# Reshaping a minibinder for a DUF6894 family protein

The starting design is a 64-residue helical minibinder that lays its second helix across a DUF6894 family protein from Alphaproteobacteria. Every structure and binding change here is a computational prediction, not an experimental observation.

Target sequence: MPRSSVMPRFYLHLENRVGLTRDHDGQEFPDLAAARTAAAANIRDILAEEVKHGRLDMRGLIRIADAQDPQLSVVPFAEALAVTLEGESG

Starting binder: MDERIIRILRKAFEKFGDPGQAYFLLQLYLRRRRRGKPPIPEEELTPREREMARAFRKELEEAA

Modelled complex:
Amino acid sequence: MPRSSVMPRFYLHLENRVGLTRDHDGQEFPDLAAARTAAAANIRDILAEEVKHGRLDMRGLIRIADAQDPQLSVVPFAEALAVTLEGESG
Amino acid sequence: MDERIIRILRKAFEKFGDPGQAYFLLQLYLRRRRRGKPPIPEEELTPREREMARAFRKELEEAA
Repeated sequence: MPRSSVMPRFYLHLENRVGLTRDHDGQEFPDLAAARTAAAANIRDILAEEVKHGRLDMRGLIRIADAQDPQLSVVPFAEALAVTLEGESG
Repeated sequence: MDERIIRILRKAFEKFGDPGQAYFLLQLYLRRRRRGKPPIPEEELTPREREMARAFRKELEEAA
């Protein structure tokens, strides 16, 4: 049995244009800030795959949960990636 | 990236039309396998997740 000081477990669920994709196992992070950083990195990888197929859909987020709070935190795609388009404000 | 993984991602994209979701779900699947866990029981999956899990399993069998 692990000791009582093990890191908290967070579940990083993806919500995008095709719906909810659940993280059934979760991952251990030292705190919420670390989980949010991992979520942002995960988003950038997801968007990179979209870009390889000629699409960039910024309508999405990762919802972070833990054992006590199923809606602990939200990381929108727009927080993980800055996009500039011609004619839009920089 | 492993040739097998690349093939799986391409097939998932062709079937589901969302390479981001396919990538995300495949990473969850691989993480679970690395931890030595059995597949998630189908009754715990949404219909969408169930389709993806079956597709990944099928592609791995065809690659063997």

At the centre, binder Y23 and F24 rest on a patch around target L14, N42 and I46. On one side, binder F13, D18 and P19 meet the target's N16 loop and the helix carrying E50 and H53. On the other, binder R32 and K37 form salt bridges with target D25. Each mutant is made from the incumbent, the best design so far.

## F13H + I40F

Binder F13 lies against target H53, and binder I40, in a loop, against target H24. How does F13H + I40F look for binding?

Poor: predicted binding deteriorates, and the mutant cannot be placed reliably. A more polar ring at 13 or extra bulk at 40 could be responsible.

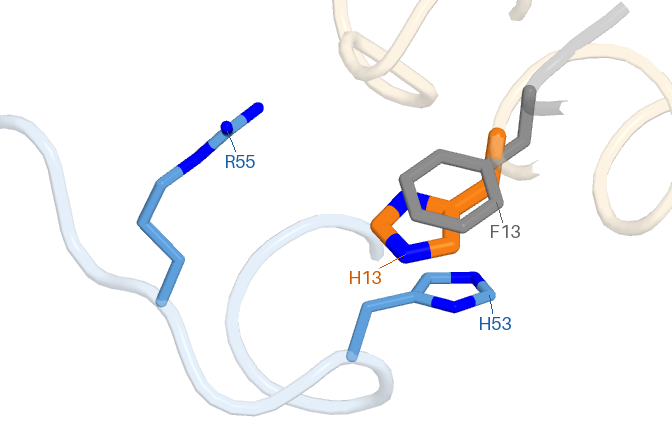
F13H beside target H53 and R55, with the old side chain gray, the new one orange and target residues blue. Here and below, any dashes link polar atoms that lie close in one sampled model; the description keeps to bonds found in a majority of the models.

## F24A

Binder F24 reaches from helix 2 to target L14, T21, N42 and I46. Can you tell whether F24A improves or worsens binding?

It worsens predicted binding and leaves the pose uncertain. A methyl group probably cannot fill the space the ring occupies.

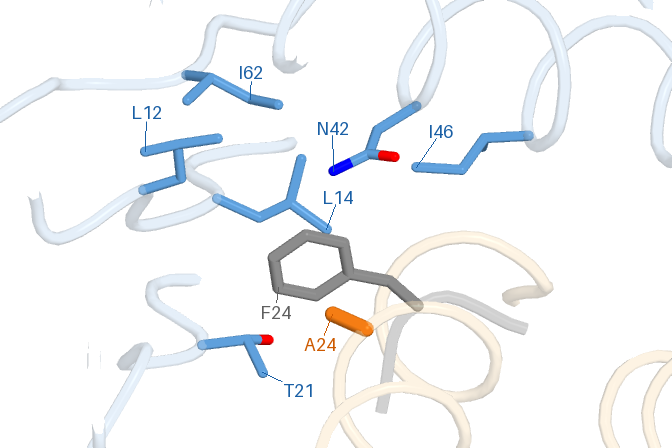
F24A among target L12, L14, T21, N42, I46 and I62.

## Y23L + E49Y

Binder Y23 covers target D45, I46 and E49, while the binder's own E49, in helix 3, grazes target T21, R22 and H24. How does Y23L + E49Y bind compared with the incumbent?

It is predicted to bind more weakly, with no dependable arrangement. Losing tyrosine's broad, polar-tipped ring at 23 may hurt, though either substitution could be the cause.

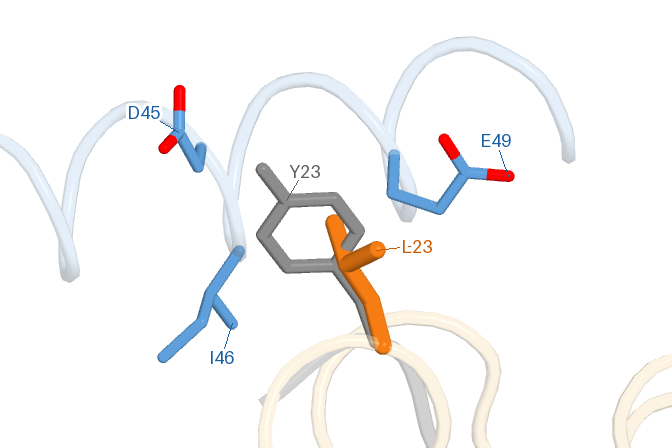
Y23L beside target D45, I46 and E49.

## F24M + L28Q

Binder F24 occupies the patch around target L14, and binder L28, a turn further along, leans on target D23. What is the outlook for F24M + L28Q?

Promising: predicted binding improves, and this mutant becomes the incumbent. M24 nestles against target L12 and L14. Q28 still touches target D23 and adds hydrogen bonds to the backbone of target R22 and H24 and to the H24 side chain, though some binder contacts elsewhere lapse. A flexible hydrophobic chain plausibly suits the leucines, and an amide the polar loop, but their contributions cannot be separated.

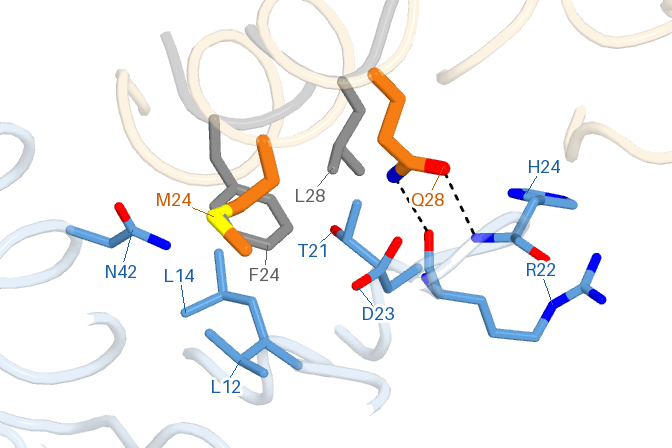
F24M + L28Q with target L12, L14, R22, D23 and H24.

## G20W + R32N

In helix 2, binder G20 skims target L14, N16 and I46, and binder R32 pairs with target D25. Does G20W + R32N help or hurt?

It hurts predicted binding badly, and no trustworthy pose emerges. Tryptophan may be too large for glycine's place, and asparagine cannot keep the salt bridge.

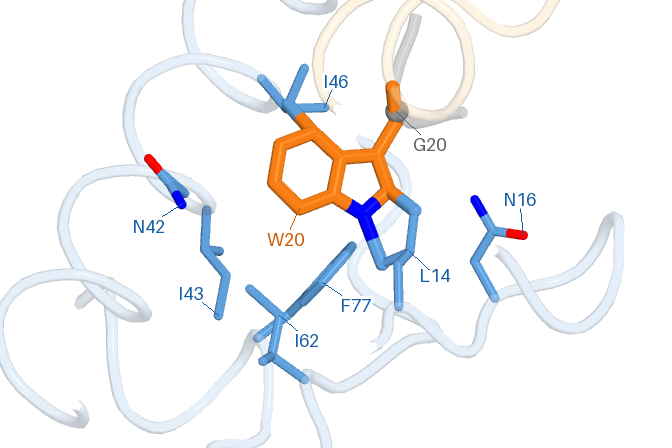
G20W near target L14, N16 and I46.

## P19A

Binder P19, at the start of helix 2, touches target E49 and E50. How would you describe P19A relative to the incumbent?

It binds more tightly in the model and is carried forward. A19 keeps both contacts and adds a backbone hydrogen bond to target E50. Proline lacks an amide hydrogen to donate, which likely explains the gain. Elsewhere, binder R10 reaches target H53, while binder Q28 loses its bond to the target H24 side chain.

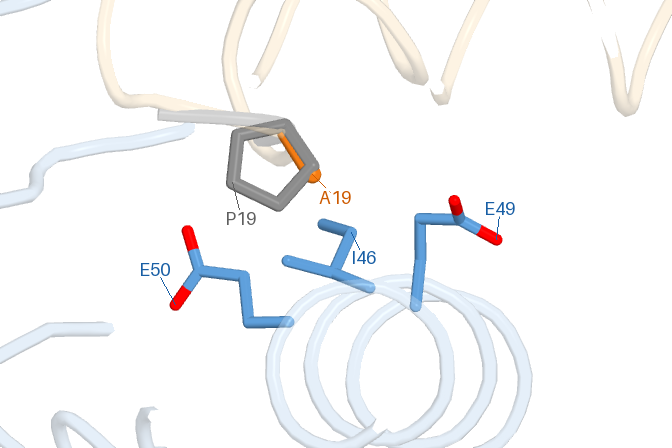
P19A beside target I46, E49 and E50.

## L45R

Binder L45 sits in a loop, only brushing target H24. How does L45R look?

Very poor: computed binding falls sharply. R45 makes no lasting target contact, so the interface offers little explanation. Perhaps leucine supports the binder's own loop.

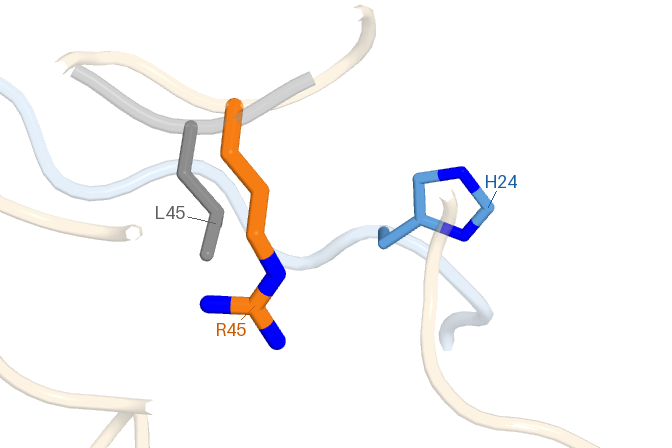
L45R near target H24.

## D18Y

Binder D18, in the loop before helix 2, hydrogen-bonds to target N16, touches target V18 and lies near the like charge of target E50. Will D18Y improve or worsen binding?

It greatly worsens predicted binding. Y18 keeps the target V18 contact but loses the hydrogen bond, and binder A19 stops packing against target E50. This site may need a small, negatively charged group.

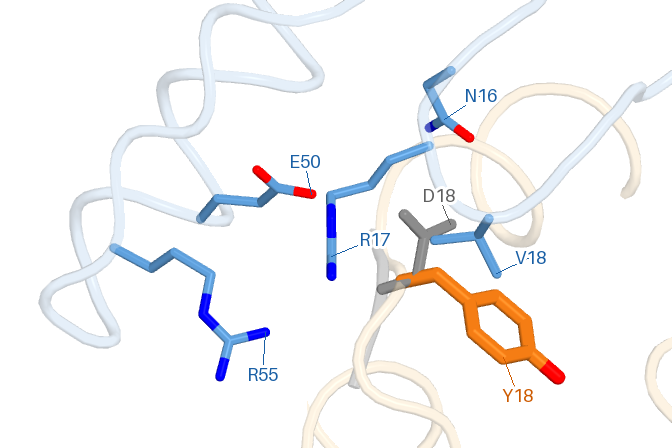
D18Y among target N16, R17, V18, E50 and R55.

## F13K + I40T

Binder F13 now meets target E50, H53 and R55, and binder I40 still meets target H24. How does F13K + I40T compare with the incumbent?

It is predicted to bind far more weakly. K13 retains target E50 and H53, and T40 retains target H24, but target R55 loses both its packing with position 13 and its hydrogen bond to the binder G17 backbone. Lysine may repel that arginine, although threonine could share the blame.

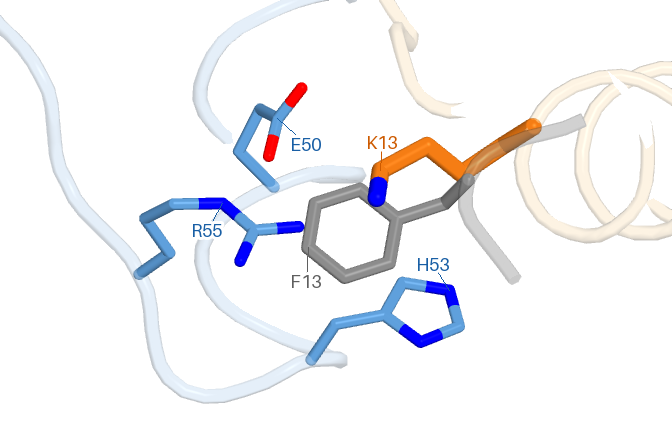
F13K beside target E50, H53 and R55.

## E14R

Binder E14, in helix 1, has no persistent partner on the target. What are the prospects for E14R?

Unremarkable: predicted binding is about unchanged, and the incumbent stays. R14 finds no partner either, which is probably why the charge reversal is tolerated.

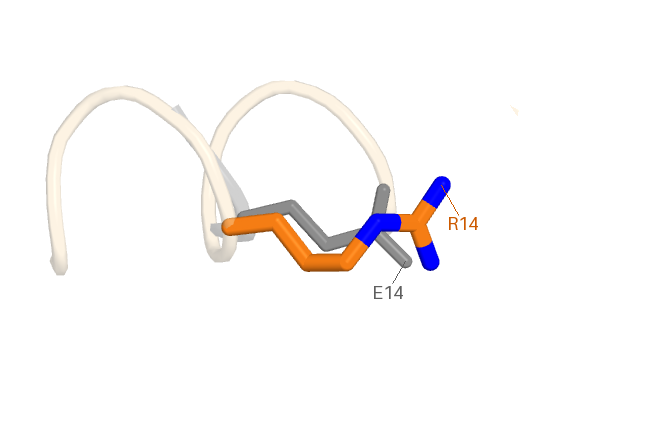
E14R, with no target residue close enough to draw.

## Q21I + R32Q

Binder Q21, in helix 2, rests on target V18 and T21 and hydrogen-bonds to the latter, while binder R32 bridges to target D25. Can you tell which way Q21I + R32Q moves binding?

The prediction is much worse, with no reliable placement. Isoleucine's side chain cannot hydrogen-bond and glutamine has no charge, so either loss could matter.

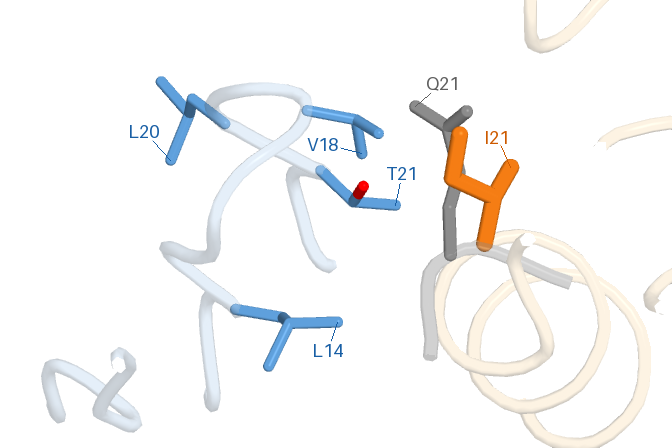
Q21I near target L14, V18, L20 and T21.

## M24L

Binder M24 now fits against target L12, L14, N42 and I46. How does the conservative substitution M24L compare?

Its modelled binding is far weaker. L24 gives up those contacts and touches target T21 instead. Taken with the alanine result, this suggests that hydrophobicity needs reach: methionine and phenylalanine extend into the patch, while shorter, branched leucine does not.

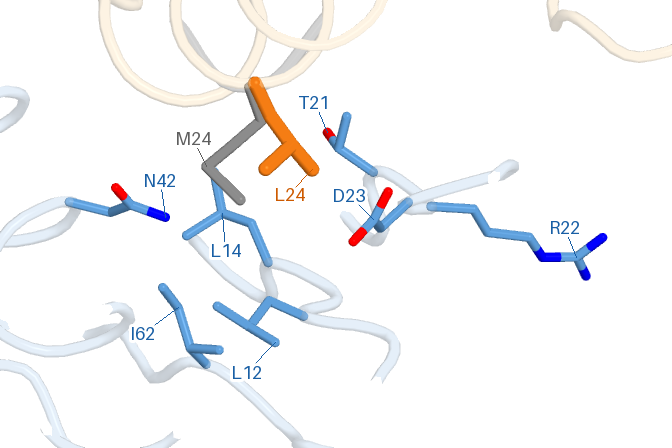
M24L among target L12, L14, T21 and N42.

## Y23K + R32Y

Binder Y23 lies over target N42, D45 and I46, hydrogen-bonding to that aspartate, and binder R32 pairs with target D25. How does Y23K + R32Y look for binding?

Very poor: predicted binding deteriorates steeply and the pose is unresolved. Aromatic packing at 23 and the salt bridge at 32 are removed together, so neither can be singled out.

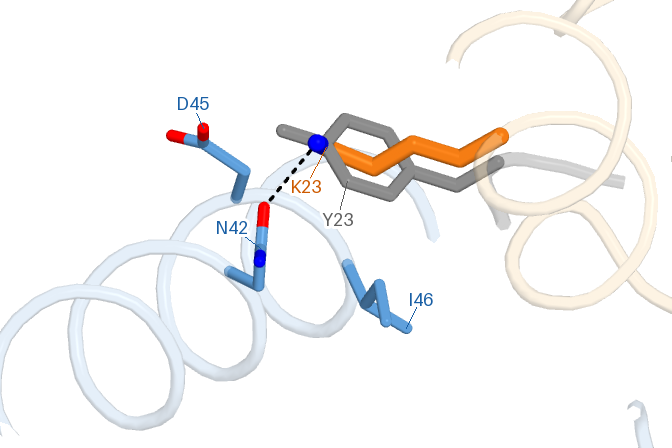
Y23K beside target N42, D45 and I46.

## A19K + L25M

Binder A19 contacts target E49 and E50, and binder L25, mid-helix, contacts target T21. Does A19K + L25M improve or worsen binding?

Neither: the prediction is roughly neutral, so the incumbent remains. K19 keeps alanine's contacts, including the backbone hydrogen bond, and adds target H53, while M25 still touches target T21. Binder helix 1 gains some contacts and loses others. The backbone at 19 may matter more than its side chain.

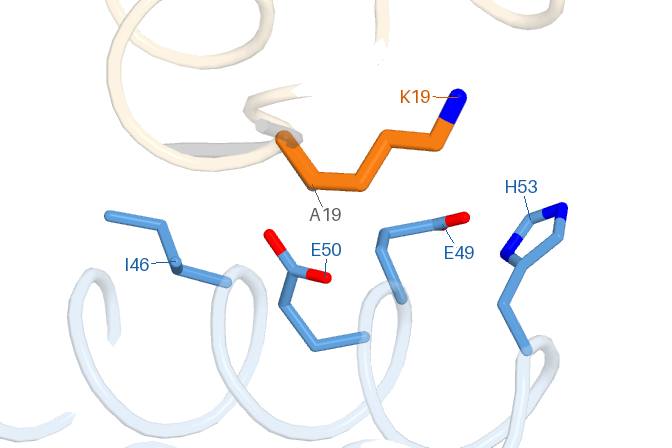
A19K near target I46, E49, E50 and H53.

## D18N

Binder D18 engages target N16 and V18 while sitting close to negatively charged target E50. How would you expect D18N to bind next to the incumbent?

Far more weakly, according to the model. N18 keeps the hydrogen bond and packing and removes the like-charge pairing, so these contacts do not explain the drop. Since tyrosine also fares badly, the charge itself may count, perhaps through target R17, its salt-bridge partner in the starting design.

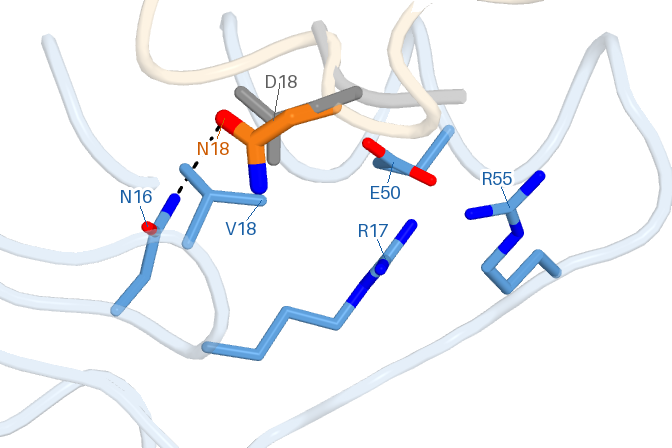
D18N among target N16, R17, V18, E50 and R55.

## F13V + E49Q

Binder F13 spans target E50, H53 and R55, while binder E49 hardly reaches target L20, T21 and R22. What is the outlook for F13V + E49Q?

Promising: predicted binding improves, giving a new incumbent. V13 touches only target H53, and Q49 hydrogen-bonds to the target L20 backbone. Binder Q28 regains its bond to the target H24 side chain, while binder G17 and Q21 lose theirs to target R55 and T21, respectively. Unlike glutamate, glutamine can donate to a backbone carbonyl, which may help, but valine could also contribute.

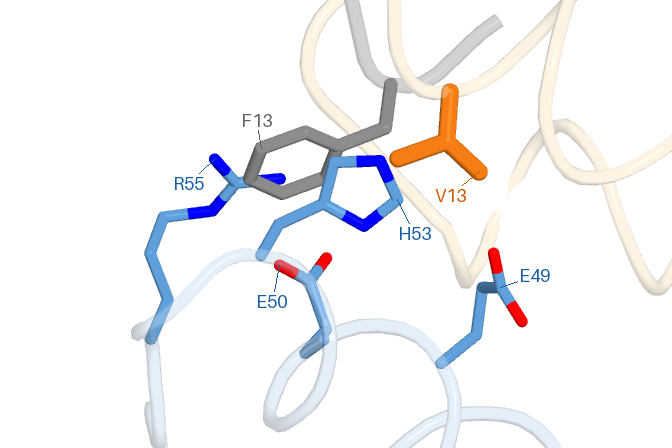
F13V beside target E49, E50, H53 and R55.

## A22V + Y23R

Binder A22, in helix 2, makes no regular target contact. Its neighbour Y23 covers target N42, D45 and I46 and hydrogen-bonds to the first two. Does A22V + Y23R help or hurt?

It hurts predicted binding and is dropped. V22 stays unengaged. R23 bonds to target N42 and forms a salt bridge with target D45 but leaves target I46, while binder M24 shifts from target L12 and N42 toward T21 and D23. The salt bridge apparently cannot repay the disturbed packing, though valine's part is unknown.

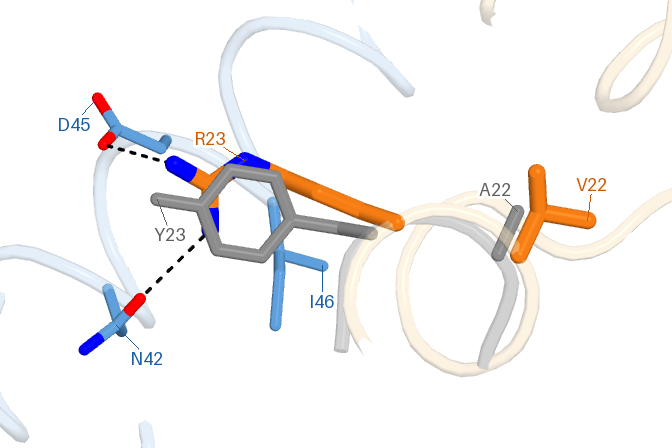
A22V + Y23R with target N42, D45 and I46.

## What this target wants from a binder

The best design carries F13V + P19A + F24M + L28Q + E49Q. It has a confidently modelled interface and is predicted to bind far better than the start.

Final binder: MDERIIRILRKAVEKFGDAGQAYMLLQQYLRRRRRGKPPIPEEELTPRQREMARAFRKELEEAA

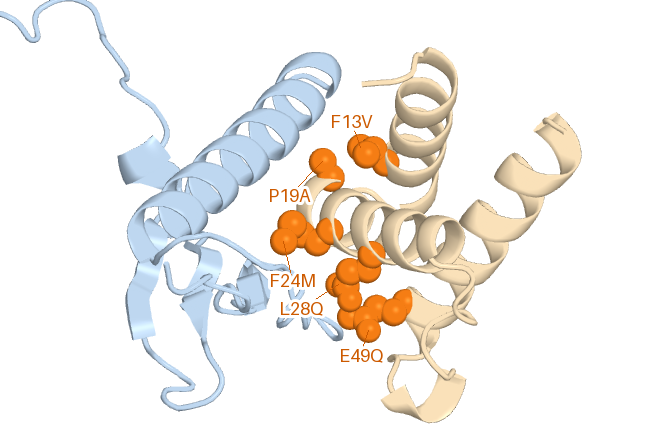
The final complex, with the target pale blue, the binder pale orange and side chains that differ from the start as orange spheres.

The predictions favor an interface carried by binder helix 2: tyrosine at 23 over target N42, D45 and I46, and a long, flexible hydrophobic side chain at 24 reaching target L12 and L14. Around these, they favor aspartate at binder position 18 and a free backbone amide at 19. Glutamines at 28 and 49 bond to the target's loop backbone and valine suffices at 13, although each arrives in a paired substitution.

The predictions argue against shortening binder residue 24, neutralizing D18 or putting arginine at 45. With less certainty, because the evidence comes from pairs, they also favor keeping binder G20 small, Q21 polar, Y23 aromatic and R32 positive opposite target D25.